Mutating a minibinder against the flagellar protein FlgB

The target was FlgB, a component of the rod of the bacterial flagellum, and the binder was a three-helix miniprotein of 75 residues. All structures and outcomes here were computed rather than measured, and real binding may differ.

Target sequence: MDFGLVNPAVRIALDGLMMRQEAIANNVANLSTPNYTATNIEFEGALSAALDMPGSGSATTQSFVSVIASEAPRTQDGNNVSLEEQTLLGTETNLRLELALRAAEGRFTAMKNVLGGS

Starting design: SEEEAIIGQILAIAYLEEILALLREAVRTGEGLSDEEIEKIEELLKKIAEVSPGYTEEHARRSLEMIKSLFRRKQ

Computed backbone of the complex, before any changes:
């Protein structure tokens, strides 16, 4: 099932959530790396602004996704990855992704049925 | 109807935000989720399954088990 064939805004949101999952995994992988700065993926605010624009099909996922250096407090090693924070963010991202994916599947299936797909 | 599906999705997002608020508070306090909070999250997940197209009770159960695994109160 290819979820990228639905509404472009849904595709951008799903891609952004998947990019965030990857960033979280990278942050966790560097939990003990000296001077590591966690990266955050922000796209929900930018996606909201993009939905107010006519002709939303002219924008790409990268146009609405910002890679932002975390401002979290640093430990003695200069590292600012918090496992507790990354676990929370990962869970939030997972739950939002699951809800969005299932909603997209439902709409795609309904559209296929209306078009008489056998 | 399309209106009902849109309303259902808006409700599902609102229920999800309640779950996330509980998770954020559990992290903020450092105490994890109490049994009462886990029961509330389970109720909210079931409500999501009732209103969101495509989100099932099985998805709710899997999400609950993940949340319990990650945020359960520790002694």
């Amino acid at each position: 099932m290819d979820f990228g064939l639905v509404n472009p805004a849904v595709r951008i949101a799903l891609d952004g959530l998947m990019m965030r999952q990857e960033a979280i995994a990278n942050n966790v992988a560097n939990l003990s790396t000296p001077n590591y700065t966690a990266t955050n993926i922000e796209f929900e605010g930018a996606l909201s602004a993009a939905l107010d624009m006519p002709g939303s099909g002219s924008a790409t996922t990268q146009s609405f996704v910002s890679v932002i250096a975390s401002e979290a407090p640093r430990t003695q090693d200069g590292n600012n990855v918090s496992l507790e924070e990354q676990t929370l963010l990962g869970t939030e991202t997972n739950l939002r992704l699951e809800l969005a994916l299932r909603a997209a599947e439902g709409r795609f299936t309904a559209m296929k049925n209306v078009l008489g797909g056998s | 109807s399309e209106e009902e599906a849109i309303i259902g999705q808006i409700l599902a997002i609102a229920y999800l935000e309640e779950i996330l608020a509980l998770l954020r508070e559990a992290v903020r306090t450092g105490e994890g989720l109490s049994d009462e909070e886990i029961e509330k999250i389970e109720e909210l997940l079931k409500k999501i399954a009732e209103v969101s197209p495509g989100y099932t009770e099985e998805h709710a159960r899997r999400s609950l088990e993940m949340i319990k695994s990650l945020f359960r109160r520790k002694q």

The starting design laid helices 1 and 3 against a helical stretch of FlgB. On binder helix 1, Q9 met target A103, A12 met L99, L16 lay against L95, R96 and L99, L20 against E92 and R96, and V27 against E84 and L88. Binder E17 and R24 formed salt bridges with target R96 and E92, respectively. The binder's loop residue Y55 and helix 3 residue H59 engaged target E98 and R102, while its M66, L70 and F71 covered a patch running from target T87 to L95. Each variant was made from the best design so far, the incumbent, and compared with it.

1. L20M, H59E and L70I together were predicted to be highly damaging. The variant could not be placed reliably on the target, and the starting design remained the incumbent. Binder H59 had hydrogen-bonded to target E98 and R102, so a glutamate there may have been repelled by E98, although the three mutations were not separated.

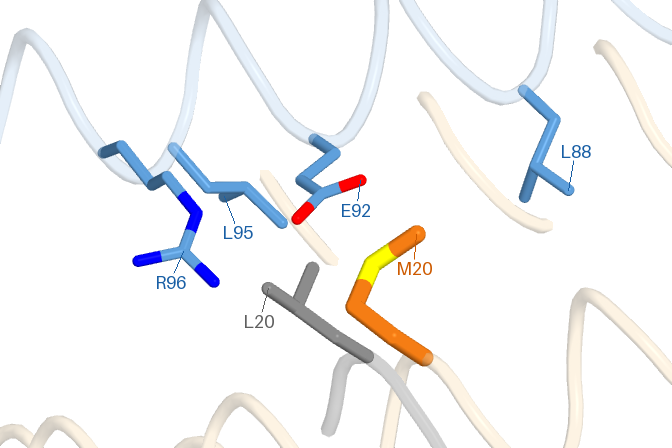
Binder mutation L20M is shown with target L88, E92, L95 and R96, with the old side chain gray, the new one orange and the target's residues blue. Each close-up shows one of several predicted models, with close polar atoms joined by dashes; the text counts only contacts that most of the models share.

2. L45F and S52M gave a predicted gain and were carried forward. On binder helix 2, L45 had made no lasting contact, whereas F45 reached target L95. In the binder's loop, S52 had only grazed target L99, whereas M52 rested against L99, R102 and A103. Both larger side chains plausibly buried more nonpolar surface, and either could have been responsible.

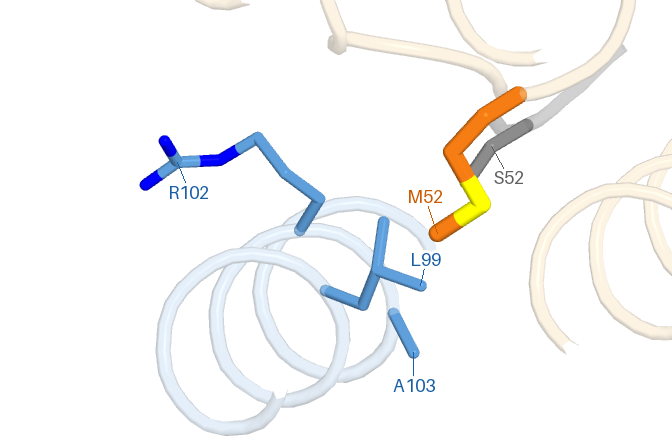
Binder mutation S52M is shown with target L99, R102 and A103.

3. L20R made the modelled interaction much weaker and was dropped. The leucine had lain against target E92 and R96, but with arginine no dependable binding mode emerged. Charged side chains have nonpolar stems, which leucine probably covered. An arginine might have paired with E92, but it would also have brought positive charge close to target R96 and binder R24.

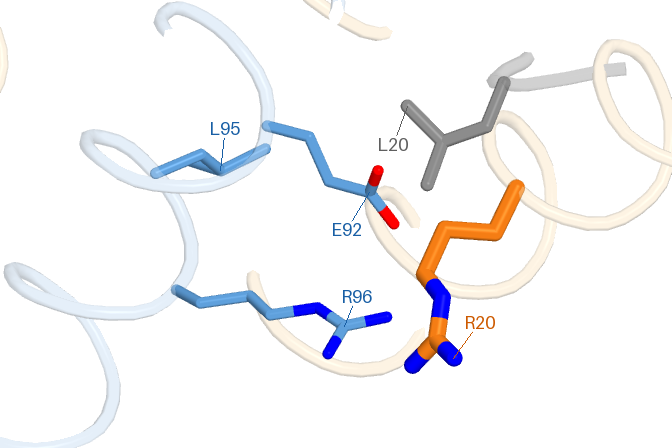
Binder mutation L20R is shown beside target E92, L95 and R96.

4. L20I was predicted to be tolerated, with no clear change, so the incumbent kept its leucine. Isoleucine touched the same target residues, E92 and R96, as might be expected from an aliphatic side chain of equal size.

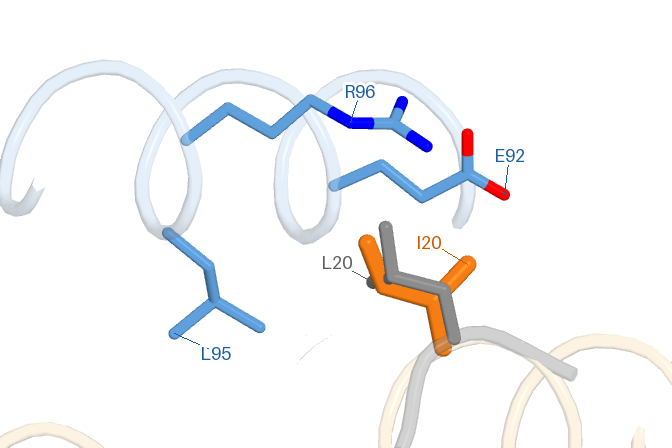
Binder mutation L20I is shown beside target E92, L95 and R96.

5. The variant with I13T, I48L and P53V was predicted to bind more tightly and became the incumbent. Binder P53 had only skimmed target R102. V53 hydrogen-bonded through its backbone to R102, paired backbone to backbone with target R107, and nestled against R107, F108 and T109. Unlike proline, valine has a backbone NH to donate, which may have allowed the pairing with this target loop. Binder L48 gained contact with target L95, while T13, like the isoleucine before it, hardly reached L99. The pose also shifted, bringing binder I7 onto target A110 and binder Q9 and A12 onto F108, while some contacts were lost, including the hydrogen bond from binder H59 to target E98. The gain belonged to the three mutations as a set.

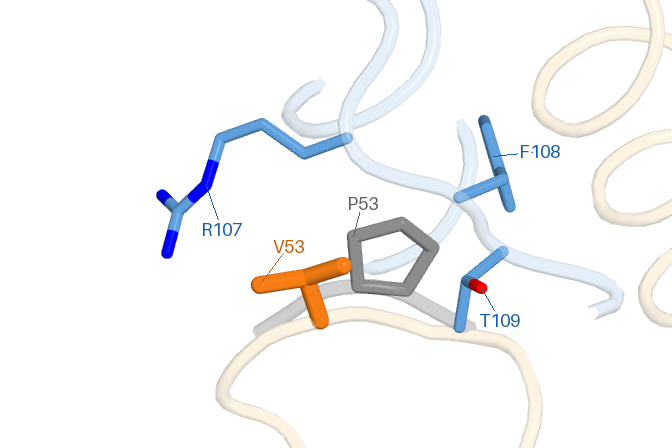
Binder mutation P53V is shown with target R107, F108 and T109, with the old binder laid onto the new pose.

6. L16F, V51E and F71M brought a large predicted loss and were discarded. No trustworthy complex was obtained, so there were no new contacts to examine. Binder L16 had sat among target L95, R96 and L99, where a phenyl ring may have been too bulky. The other mutations could equally have disturbed the backbone bond from binder V51 to target T109, or the contact of binder F71 with target E84 and T87.

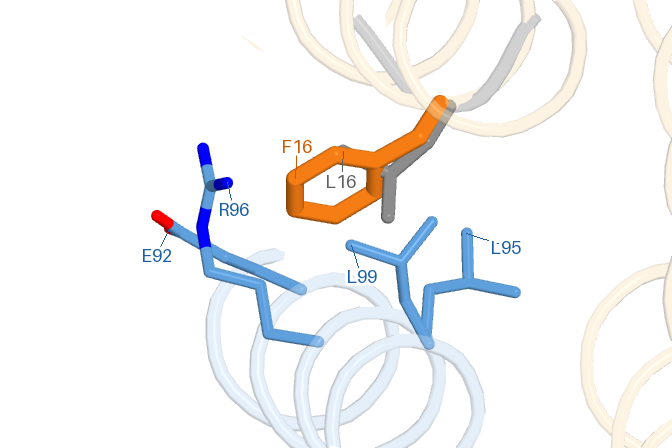
Binder mutation L16F is shown with target E92, L95, R96 and L99, with the variant laid onto the earlier pose.

7. M52A, V53E and F71Y were predicted to be very damaging, and the incumbent stood. Binder M52 had lain against target E98, R102 and F108, but alanine merely brushed L99. Binder E53 lost the valine's backbone bonds, and in the shifted pose helix 1 let go of target F108 and A110. Binder Y71 did form hydrogen bonds with target T91 and the backbone of T87, and binder E2 gained a salt bridge to target R107. These polar additions apparently could not make up for the lost hold on the target's loop.

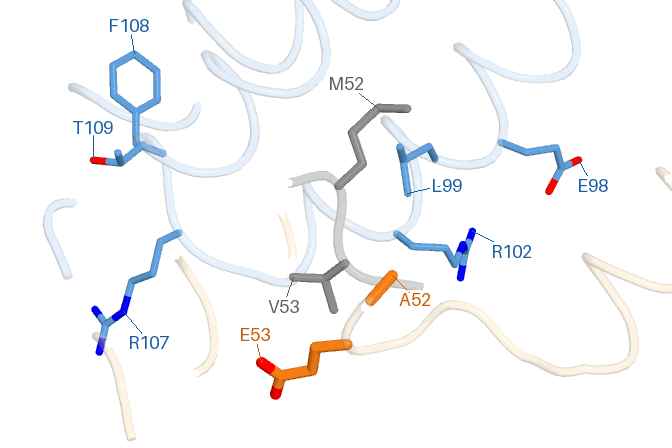
Binder mutations V53E and M52A are shown with target E98, L99, R102, R107, F108 and T109.

8. With A12W, V27F and Y55Q, the binder was predicted to bind far more weakly, and none was kept. Its position on the target became uncertain. Binder A12 had touched target F108 and binder V27 had touched L88, so large rings may have crowded those sites. Y55Q also removed a ring that had leaned on target E98.

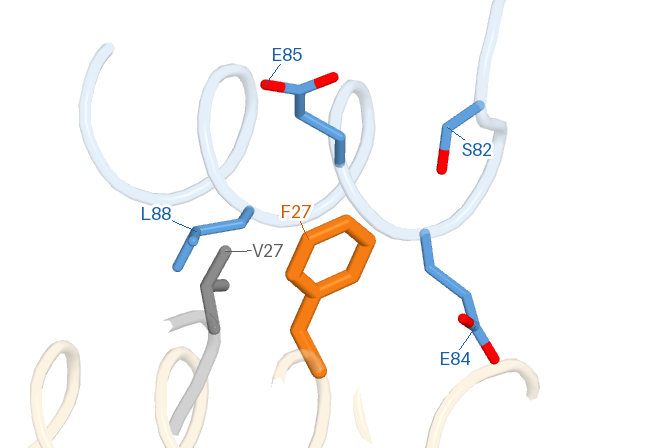
Binder mutation V27F is shown near target S82, E84, E85 and L88.

9. L20V was predicted to be advantageous and joined the incumbent. The leucine by then touched target T91 and E92, while valine touched only E92, and binder L16 lost its contact with target L99. However, binder R24 no longer sat close to the like-charged target R96. The shorter side chain may have let the helix settle with less repulsion, which would fit the neutral result for isoleucine and the predicted losses in variants carrying the longer arginine or methionine.

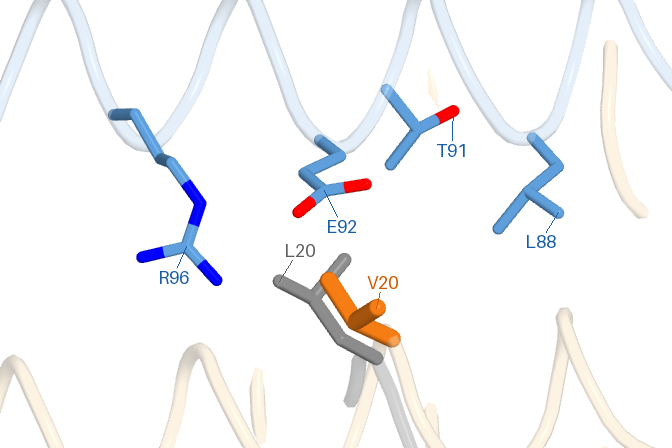
Binder mutation L20V is shown with target L88, T91, E92 and R96.

10. M52Q, H59R and M66Y weakened the modelled interaction greatly and were set aside. The variant found no well-defined placement. Glutamine put a polar amide where binder M52 had met target E98, R102 and F108. Arginine at binder position 59 might also have been repelled by R102, or tyrosine at 66 might have crowded target T87, so the cause remained open.

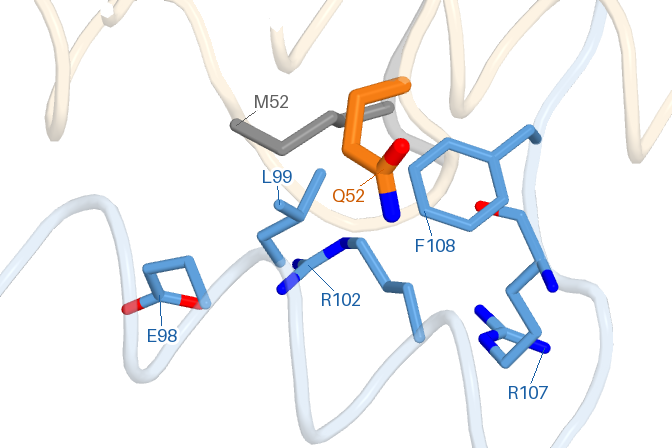
Binder mutation M52Q is shown with target E98, L99, R102, R107 and F108, with the variant superimposed on the earlier pose.

11. Q9R and F45I led to a steep predicted loss, leaving the incumbent unchanged. Binder R9 still touched target F108, but I45 lost the phenylalanine's contact with target L95. Binder E4 also lost its hydrogen bond to target T109 and its packing against T109 and A110, although binder L16 and F71 picked up contacts. The missing ring was a plausible cause, but an effect of the arginine could not be excluded.

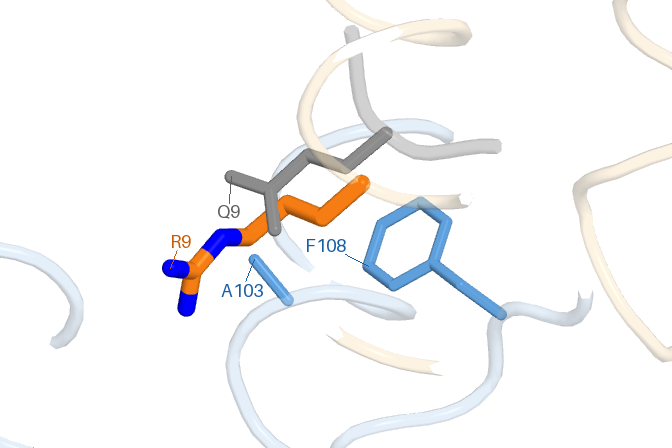
Binder mutation Q9R is shown beside target A103 and F108.

12. E17A and E50V were predicted to be severely damaging and were not retained. The variant had no reliable docked arrangement. E17A removed the binder's salt bridge to target R96, whereas binder E50 had only grazed target T109 and M111. That made the salt bridge the likelier explanation, though neither mutation was tested alone.

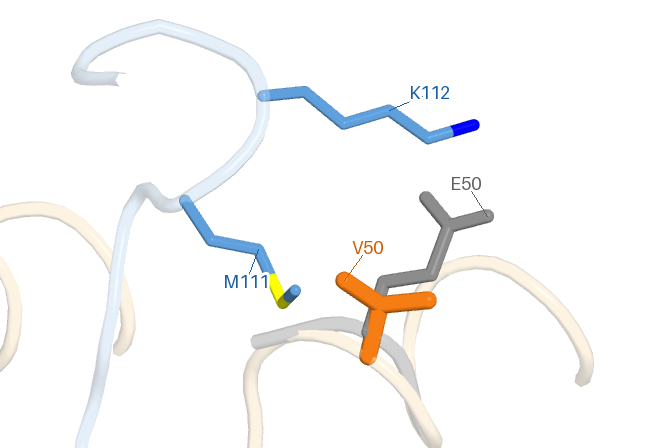
Binder mutation E50V is shown with target M111 and K112, with the variant laid onto the earlier pose.

13. M52A on its own produced a large predicted loss, so methionine stayed. As in variant 7, alanine gave up target E98, R102 and F108 and scarcely reached L99. The pose shifted, with binder H59 and F71 gaining contacts while binder E4 left target T109 and A110. This single mutation suggested that the long methionine steadied the complex by spanning the target's helix and loop.

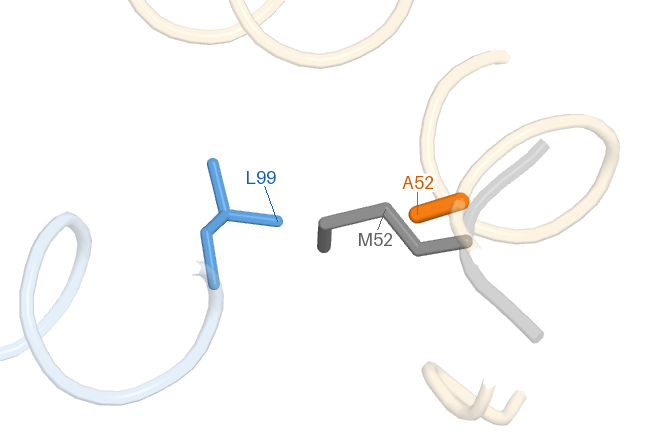
Binder mutation M52A is shown with target L99, with the old binder laid onto the new pose.

14. The variant with V27L, V51M and Y55F was predicted to bind much more weakly and was rejected. Binder L27 and F55 kept the partners of the residues they replaced. M51, however, lost the valine's backbone bond to target T109, and binder E4 lost its hold on T109 too. The contacts thus pointed toward position 51, without isolating it. A side chain can matter even where the backbone makes the bond, because it influences how that backbone sits.

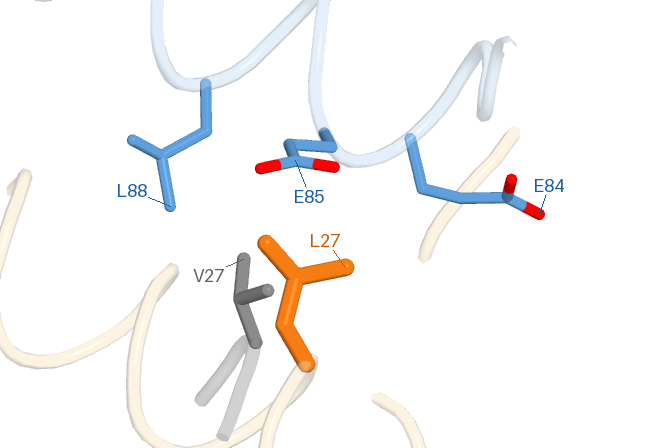
Binder mutation V27L is shown with target E84, E85 and L88.

15. E50Y left the modelled interaction about as strong as before and was not adopted. The glutamate had lain at the fringe of target T109 and M111. Tyrosine settled against M111, as did binder V51, but extra contact at this edge seemed to add little.

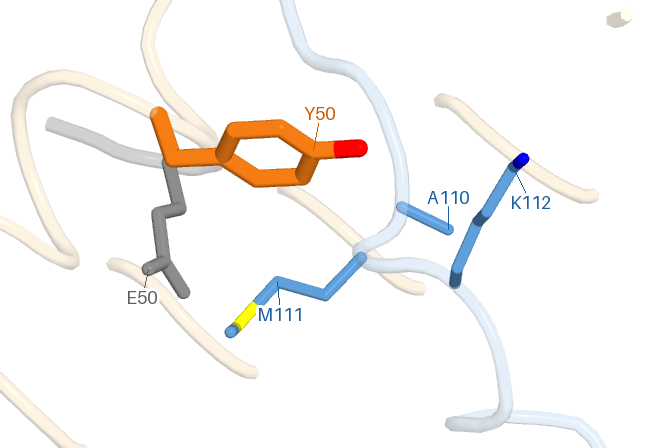
Binder mutation E50Y is shown near target A110, M111 and K112.

16. V53P, a return to the starting residue, was predicted to be highly damaging, and valine was kept. V53 had made backbone hydrogen bonds with target R102 and R107 and lain against R107 and F108. With proline, no convincing complex formed, consistent with its missing NH and rigid backbone. The earliest designs had docked with proline here, so the later pose had probably come to depend on this pairing.

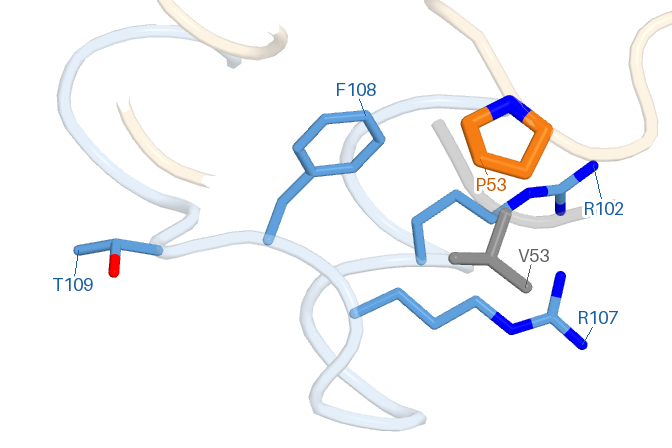
Binder mutation V53P is shown with target R102, R107, F108 and T109.

The best design overall was variant 9, which carried I13T, L20V, L45F, I48L, S52M and P53V and was predicted to bind far more tightly than the start.

Final design: SEEEAIIGQILATAYLEEIVALLREAVRTGEGLSDEEIEKIEELFKKLAEVMVGYTEEHARRSLEMIKSLFRRKQ

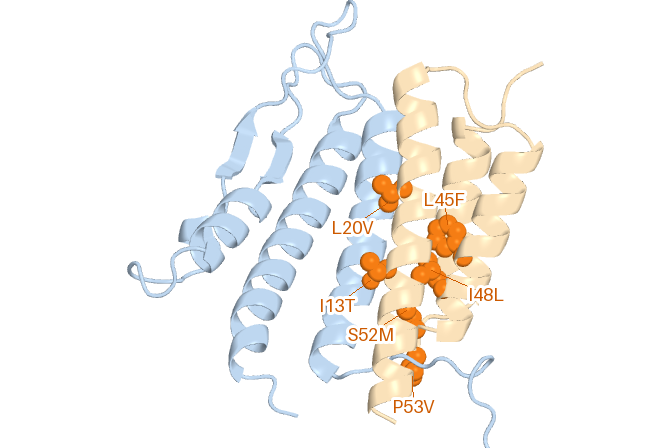
The final complex is shown with the target pale blue, the binder pale orange and the side chains that differ from the start as orange spheres.

The predictions favored a binder that held both the FlgB helix and the loop after it. Along the helix, nonpolar binder residues L16, I19, F45 and L48 gathered around target L95, with L23 and V27 on target L88 and helix 3 over T87. Binder E17 and R24 supplied charges opposite to target R96 and E92. Binder position 20 did best with a small aliphatic side chain, valine.

At the target's loop, the predictions favored a long nonpolar side chain at binder position 52, flanked by valines at 51 and 53 whose backbones paired with target T109 and R107. Binder E4, I7, Q9 and A12 added contacts with target F108 to A110. The clearest things to avoid were arginine at binder position 20, alanine at 52 and proline at 53, each tested alone. Combined mutations argued more tentatively against placing bulky rings on the contact face of helix 1, or replacing binder E17, F45 or V51.